Client: How does a nanobody grip a mostly helical patch of leucine, alanine and valine, whose side chains offer no hydrogen bonds? The target is a DUF4267 domain-containing protein from Acidimicrobiales.

Target sequence: MSHSRFALWSAGVVGVTRALTGLWFAAAPRRPAETWVGRDDATTLTLVRGIGGRDLAIGAGTLTALVRGDAVWPGLAASVASDLSDAVSGVVSLSGEHRTKTLAYAGGFTAIGAGALASALADRR

Starting nanobody: QVQLQESGGGLVQAGGSLRLSCAASGRTDGNLIMAWFRQTPGKEREFVAAIALDLGATLYADSVKGRLTISRGNAKNTVSLQMNVLKPDDTAVYYCAAFVVLPSGFRIYWGQGTQVTVSS

In silico complex, binder last:
């Protein structure tokens, strides 16, 4: 598979995943807040909605670039940065199962996204 | 610019089944994801399920796994939600949503909702 085809496929997958998760967290934050943070007070719900908005923006931006035929690496880079930030935040601020869950998922998505980003950057050359 | 038409709601006995449907019409080029949410009066909106239309990939809330199934419908830009082994706790207004991406940007469209009532 060529780097261009893999990078575009990866951008589609990342974009859809981000848009879907972002929409979920922004529109219905209570369950995500309980699952990922272990709290559902108003402050926590507000922050989870914010994370949803962030992910939705990244996903929507990446998909819009893909549809327009524009470069997809900026959206992929934003996605990697956000996942890394989530993983670091989880290690620093969470404990127990919530820390472990956040690190596993955010860390995993960071690694997958880094591979996709590397492919997209290689295509620029 | 996109209209969502939900159908299939109604009254059913606990343990029964319903199939909800949602069709997107209008400027549906770029319709990539369709999803179901639900809300009971006085409670927070809850995510139910979503599907990526091109890939068929699905995502479910833990509370509905194994009982509710989202799938692509027979017509383009149509999804259904098969609801089995219904419980009184499933009583809610079910909303369809569509995520549409075009070169001009993206939009999220919501349906009007369809009532599902599960009697004990």
């Amino acid at each position: 598979m060529s780097h261009s085809r893999f990078a575009l496929w990866s951008a589609g997958v990342v974009g859809v995943t981000r848009a879907l998760t972002g929409l979920w967290f922004a529109a219905a934050p209570r369950r995500p807040a309980e699952t990922w943070v272990g709290r559902d007070d108003a402050t926590t719900l507000t922050l989870v909605r914010g994370i949803g908005g962030r992910d939705l923006a990244i996903g929507a931006g990446t998909l819009t670039a893909l549809v327009r035929g524009d470069a997809v690496w900026p959206g992929l880079a934003a996605s990697v940065a956000s996942d890394l930030s989530d993983a670091v935040s989880g290690v620093v601020s969470l404990s127990g199962e919530h820390r472990t869950k956040t690190l596993a998922y955010a860390g995993g998505f960071t690694a997958i996204g880094a591979g996709a980003l590397a492919s997209a950057l290689a295509d620029r050359r | 610019q996109v209209q969502l038409q939900e159908s299939g709601g109604g009254l059913v006995q606990a343990g029964g089944s319903l199939r909800l449907s949602c069709a997107a019409s209008g400027r549906t080029d770029g319709n990539l994801i369709m999803a179901w949410f639900r809300q009971t009066p006085g409670k927070e909106r809850e995510f139910v399920a979503a599907i990526a239309l091109d890939l068929g990939a699905t995502l479910y809330a833990d509370s509905v796994k194994g009982r509710l199934t989202i799938s692509r419908g027979n017509a383009k830009n149509t999804v259904s939600l098969q609801m089995n082994v219904l419980k009184p706790d499933d009583t809610a207004v079910y909303y369809c949503a569509a995520f549409v991406v075009l070169p001009s940007g993206f939009r999220i469209y919501w349906g009007q909702g369809t009532q599902v009532t599960v009697s004990s």

Consultant: We can compare each variant with the template, meaning the best design so far. Every structure and every effect on binding here is a computational judgment, not a measurement.

Client: In the binder's CDR3, Leu102 grazes target Thr64 and Val67, and the Pro103 backbone hydrogen-bonds to target Arg68. Can Leu102→Ile with Pro103→Thr be regarded as beneficial?

Consultant: No, the pair is predicted to be inconsequential, so the template stays. Neither new residue keeps a steady contact, suggesting that the hydrogen bond contributes little.

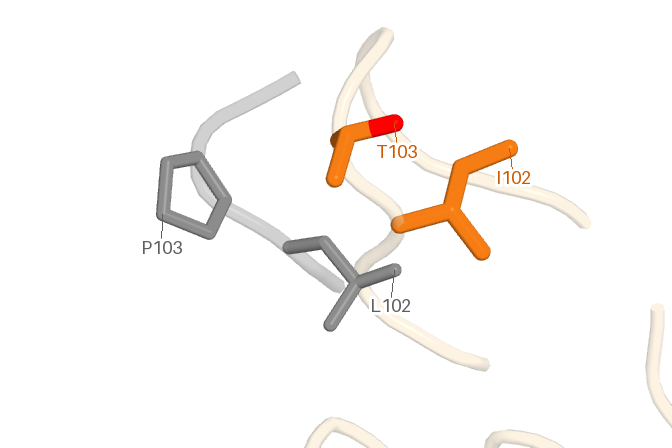
Leu102→Ile and Pro103→Thr, with old side chains gray and new ones orange; target residues, blue elsewhere, are too distant to appear. Throughout, dashed lines are the polar contacts of just the one model drawn; the text goes by what most predictions agree on, which may be fewer bonds.

Client: Binder Gly105 lightly touches target Thr64. Verdict on Gly105→Asn?

Consultant: Detrimental, by prediction. Asparagine finds no lasting partner, although binder Leu59 gains target Thr21. The loop may need glycine's backbone freedom.

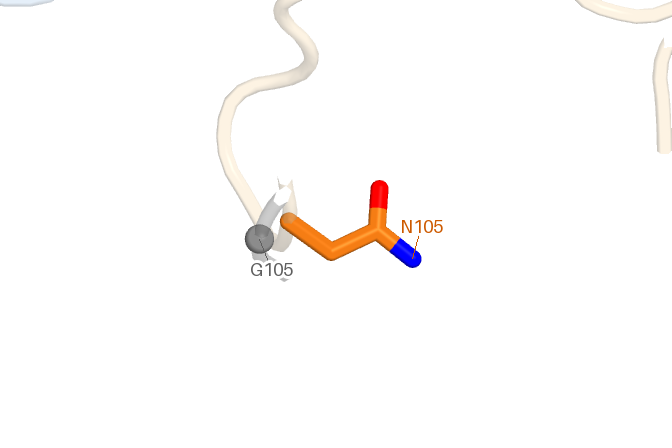
Gly105→Asn, with no target residue near enough to draw.

Client: Ala52 in CDR2 brushes target Val16. Is Ala52→Arg likely to gain or lose affinity?

Consultant: It is predicted to lose a great deal. No reliable bound arrangement emerges, so I can only suggest that a long, positive side chain suits this nonpolar spot poorly.

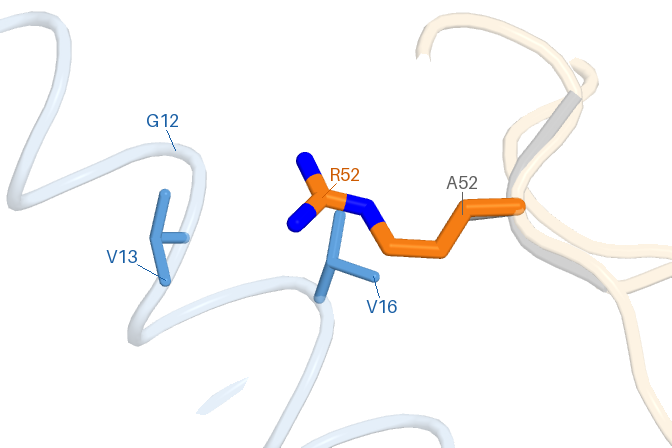
Ala52→Arg, overlaid on the template's pose near target Gly12, Val13 and Val16.

Client: Binder Leu59 rests on target Leu20 and Trp24, and binder Phe106 on target Ala60. True or false: Leu59→Phe with Phe106→Asp would boost affinity.

Consultant: False; predicted affinity falls sharply, and the binder's placement becomes uncertain. Added bulk at 59 or buried charge at 106 could be responsible.

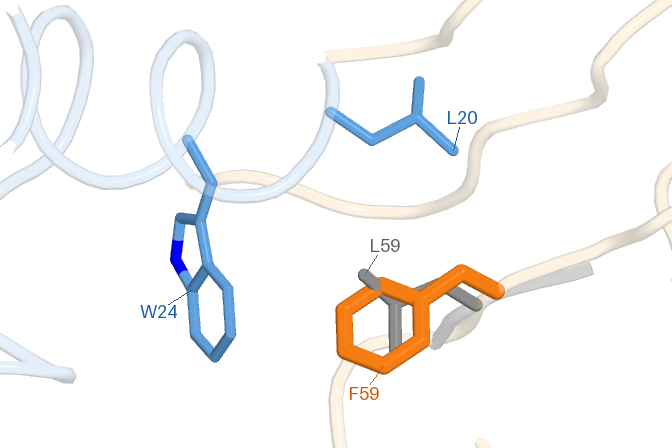
Leu59→Phe beside target Leu20 and Trp24.

Client: Leu32 in CDR1 just reaches target Leu63. Can Leu32→Ile help, together with Phe106→Leu at the contact with target Ala60?

Consultant: No, the modelled effect is strongly detrimental, with no dependable complex. Both replacements stay hydrophobic, so shape probably matters, though neither can be blamed alone.

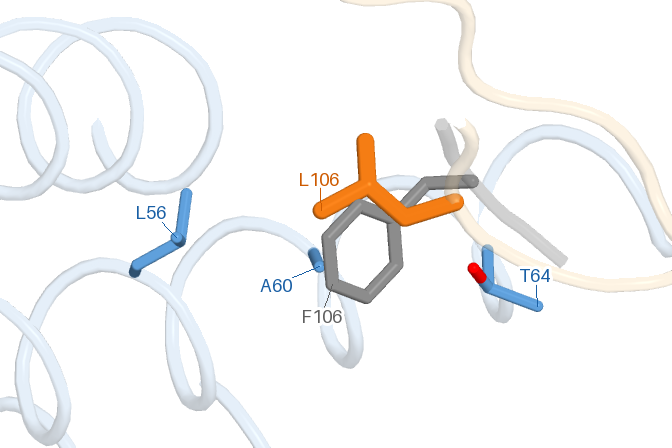
Phe106→Leu beside target Leu56, Ala60 and Thr64.

Client: Val101 in CDR3 lies against target Leu63 and Thr64. Verdict on Val101→Tyr?

Consultant: Severely detrimental in the prediction. The binder finds no convincing position, perhaps because a phenol ring overfills valine's space.

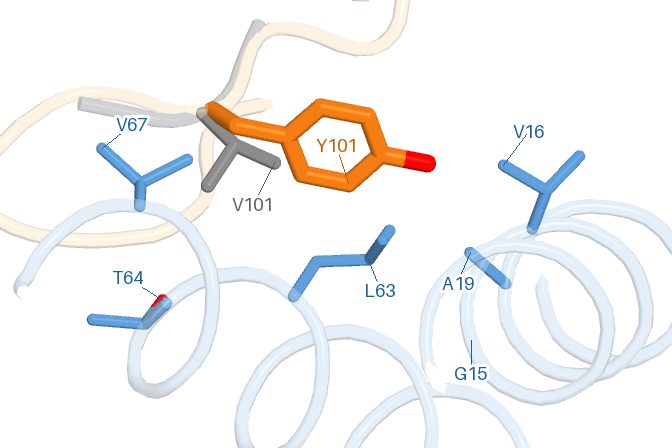
Val101→Tyr, overlaid on the template's pose among target residues including Val16, Leu63 and Thr64.

Client: Take Leu59→Ala alone, at the CDR2 contact with target Leu20 and Trp24. Likely gain or loss?

Consultant: A large predicted loss, without a trustworthy complex. Alanine's methyl group is probably too short to cover those hydrophobic side chains.

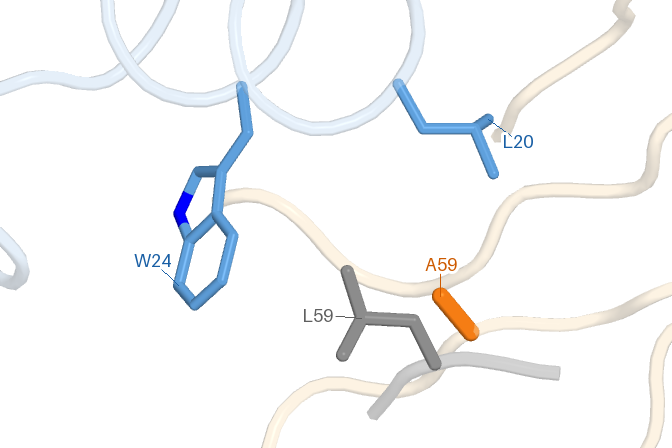
Leu59→Ala beside target Leu20 and Trp24.

Client: True or false: Gly105→Gln, where the binder skims target Thr64, would raise affinity.

Consultant: False; computed affinity drops, and the binding arrangement is unclear. Both amide side chains fare worse here, consistent with a turn that favors glycine.

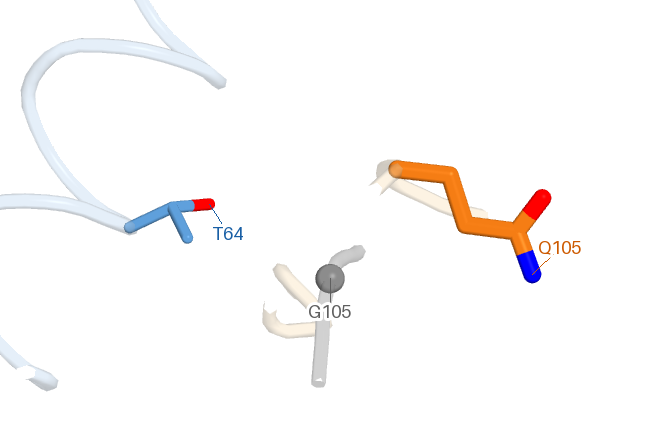
Gly105→Gln, overlaid on the template's pose near target Thr64.

Client: Ile108 in CDR3 nestles against target Leu23 and Leu56. Can Ile108→Asp be considered beneficial?

Consultant: No, it is predicted to be very harmful, leaving no credible placement. Aspartate would presumably give up water beside two leucines that cannot compensate its charge.

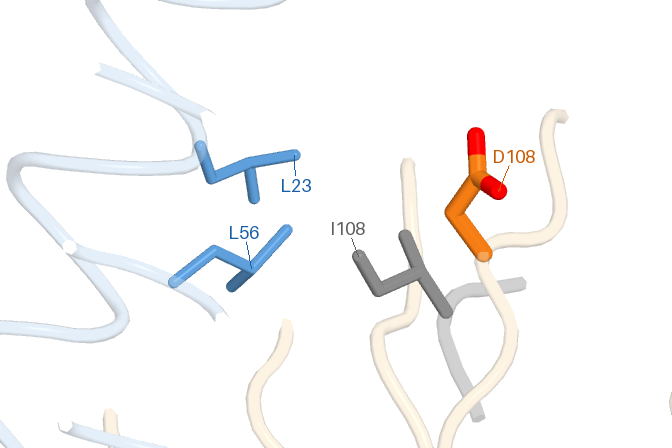
Ile108→Asp beside target Leu23 and Leu56.

Client: Binder Ala52 brushes target Val16, while Phe99 in CDR3 covers target Ala19, Leu56 and Ala60. Verdict on Ala52→Glu with Phe99→Tyr?

Consultant: Beneficial, as modelled, and this becomes the template. Glu52 lies against target Val16 and Leu63, perhaps through its methylene groups. Tyr99 keeps Leu56 and Ala60 but loses Ala19, and binder Leu59 trades target Trp24 for Thr21. Neither replacement earns sole credit, though position 52 evidently accepts more than alanine.

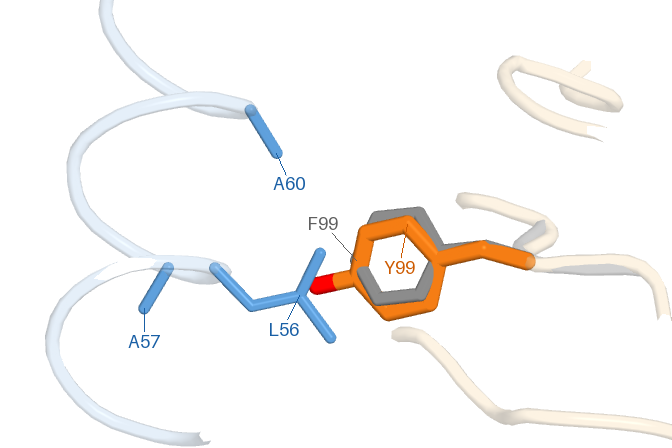
Phe99→Tyr beside target Leu56, Ala57 and Ala60.

Client: Ile33 in CDR1 now meets target Ala19, Leu20 and Leu23, and binder Leu59 meets target Leu20 and Thr21. Would Ile33→Glu with Leu59→Tyr gain or lose affinity?

Consultant: It is expected to lose heavily, and no reliable complex appears. Burying a carboxylate at 33 is a plausible cause, but the larger ring at 59 may contribute.

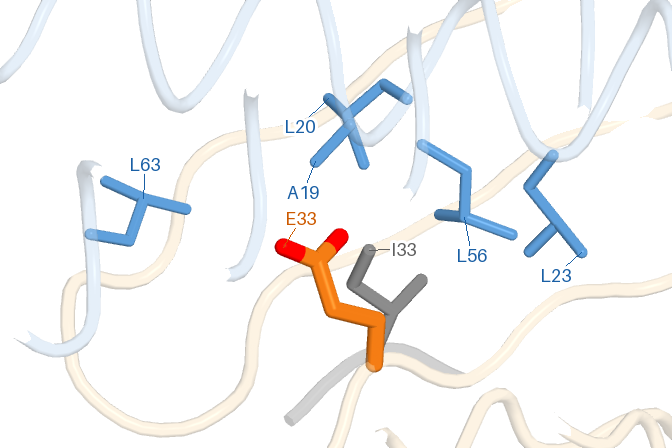
Ile33→Glu, overlaid on the template's pose among target residues including Ala19, Leu20 and Leu23.

Client: The binder's Ala57, in CDR2, sits on target Val16. True or false: Ala57→Gly would boost affinity.

Consultant: True, predicted affinity rises, and the template takes this replacement. Gly57 only grazes target Val16 and Leu20, but binder Leu55 now settles onto target Gly12 and Val16. Removing the methyl group may let the loop adjust and seat that leucine.

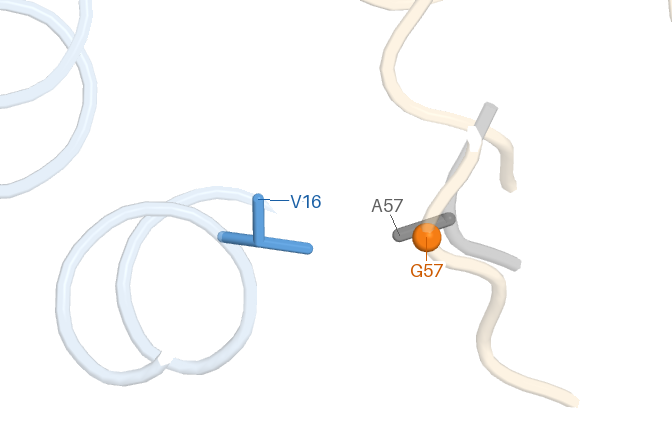
Binder Ala57→Gly beside target Val16.

Client: Binder Tyr99 leans on target Leu56 and Ala60. Can Tyr99→Val be regarded as beneficial?

Consultant: Yes, modelled binding improves, making this the template. Val99 contacts target Leu23 instead. Binder Leu32, Phe37 and Phe106 also gain contacts with target Leu63, Leu23 and Leu56, respectively. The smaller side chain probably lets its neighbors close in.

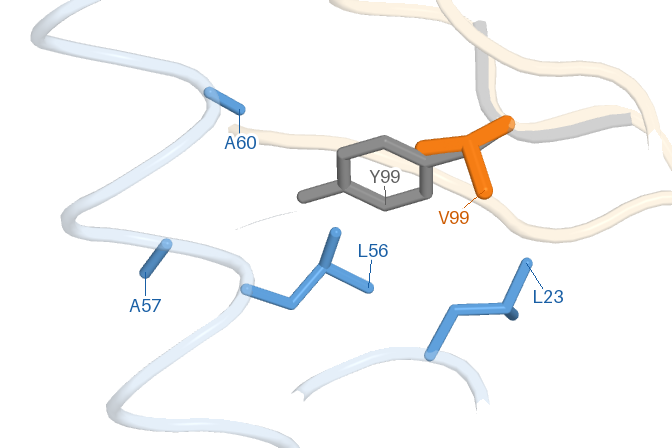
Tyr99→Val beside target Leu23, Leu56, Ala57 and Ala60.

Client: Binder Ala35, in CDR1, makes glancing contact with target Leu23. Verdict on Ala35→Leu?

Consultant: Strongly detrimental, by computation. The complex is no longer well defined; leucine may wedge the surfaces apart.

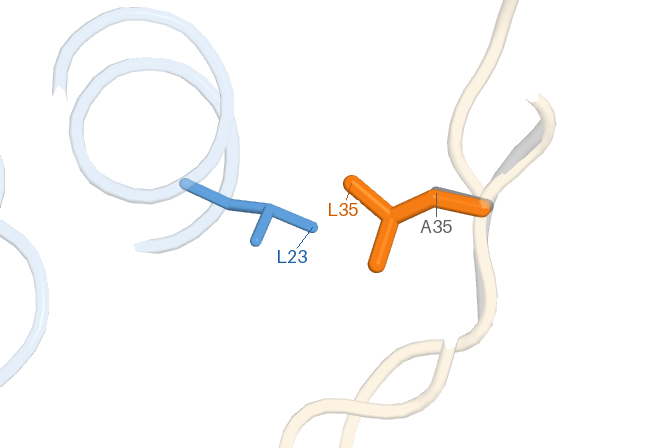
Ala35→Leu, overlaid on the template's pose near target Leu23.

Client: Binder Pro103 has no lasting target contact in this template. Is Pro103→Ser likely to gain or lose affinity?

Consultant: Likely neither; predicted affinity holds, and the template keeps proline. Serine also finds no steady partner, which fits the earlier tolerance of threonine.

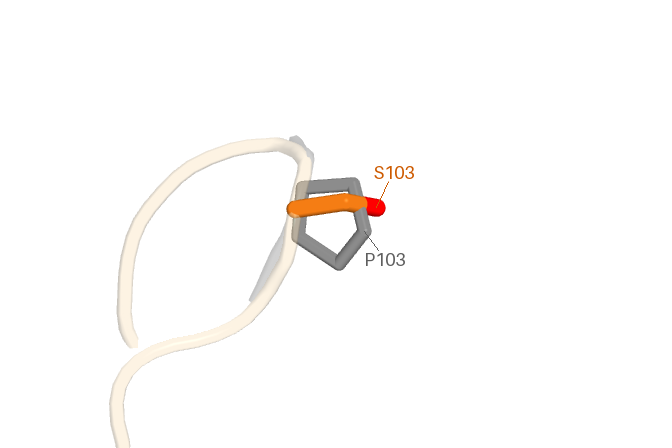
Pro103→Ser, with no target residue close enough to show.

Client: Binder Ile33 now rests on target Ala19 and Leu20. True or false: Ile33→Phe would boost affinity.

Consultant: False; predicted affinity falls steeply. The ring keeps both contacts and adds target Leu23 and Leu56, while binder Ala50 gains target Leu20. However, binder Leu32 loses target Leu63. The contacts alone do not explain so large a drop; the ring may distort the surrounding fit.

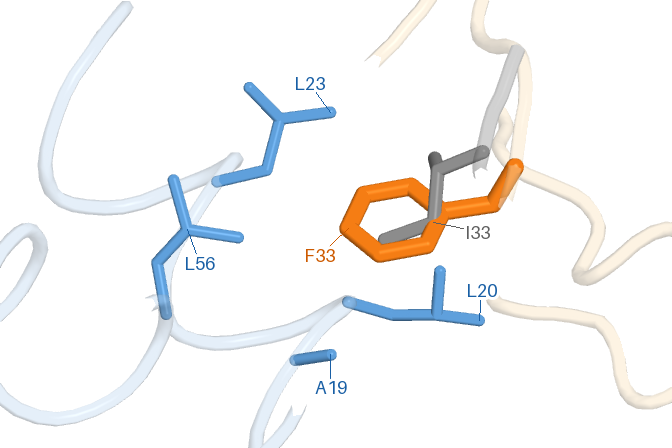
Ile33→Phe beside target Ala19, Leu20, Leu23 and Leu56.

Client: Which design comes out best overall?

Consultant: The one carrying Ala52→Glu, Ala57→Gly and Phe99→Val. Its predicted binding is far better than the starting nanobody's, with a confidently modelled interface.

Final sequence: QVQLQESGGGLVQAGGSLRLSCAASGRTDGNLIMAWFRQTPGKEREFVAAIELDLGGTLYADSVKGRLTISRGNAKNTVSLQMNVLKPDDTAVYYCAAVVVLPSGFRIYWGQGTQVTVSS

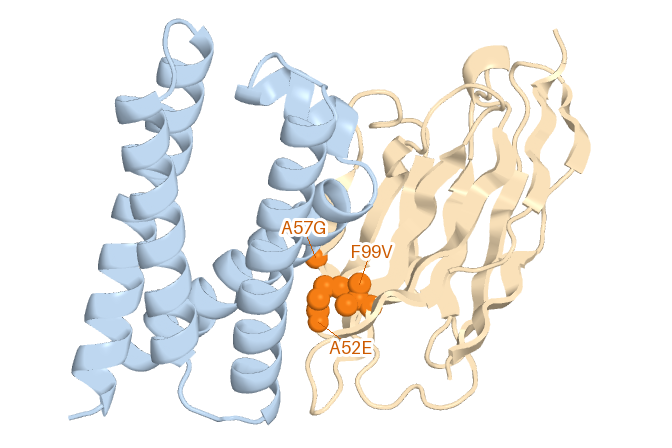
The final complex, with the target pale blue, the binder pale orange and side chains that differ from the start as orange spheres.

Client: So what does this target want from a binder?

Consultant: The predictions favor a closely fitted hydrophobic face. Binder Ile33, Leu59, Val99 and Ile108 supply aliphatic side chains over target Ala19, Leu20, Leu23 and Leu56. Binder Leu32, Leu55 and Phe106 extend that cover, while framework Phe37, Phe47 and Trp110 lay aromatic rings around target Trp24 and Ala27. Charge suits selected places: binder Glu44 forms a salt bridge with target Arg30, and glutamate is accommodated at binder position 52, where arginine is not.

They also favor glycine at binder positions 57 and 105, while 102 and 103 tolerate the replacements tried. They argue against extra bulk at 33, 35 or 101, shortening Leu59 to alanine, and placing a carboxylate at 108. A smaller side chain appears to help where it lets neighboring residues reach the target.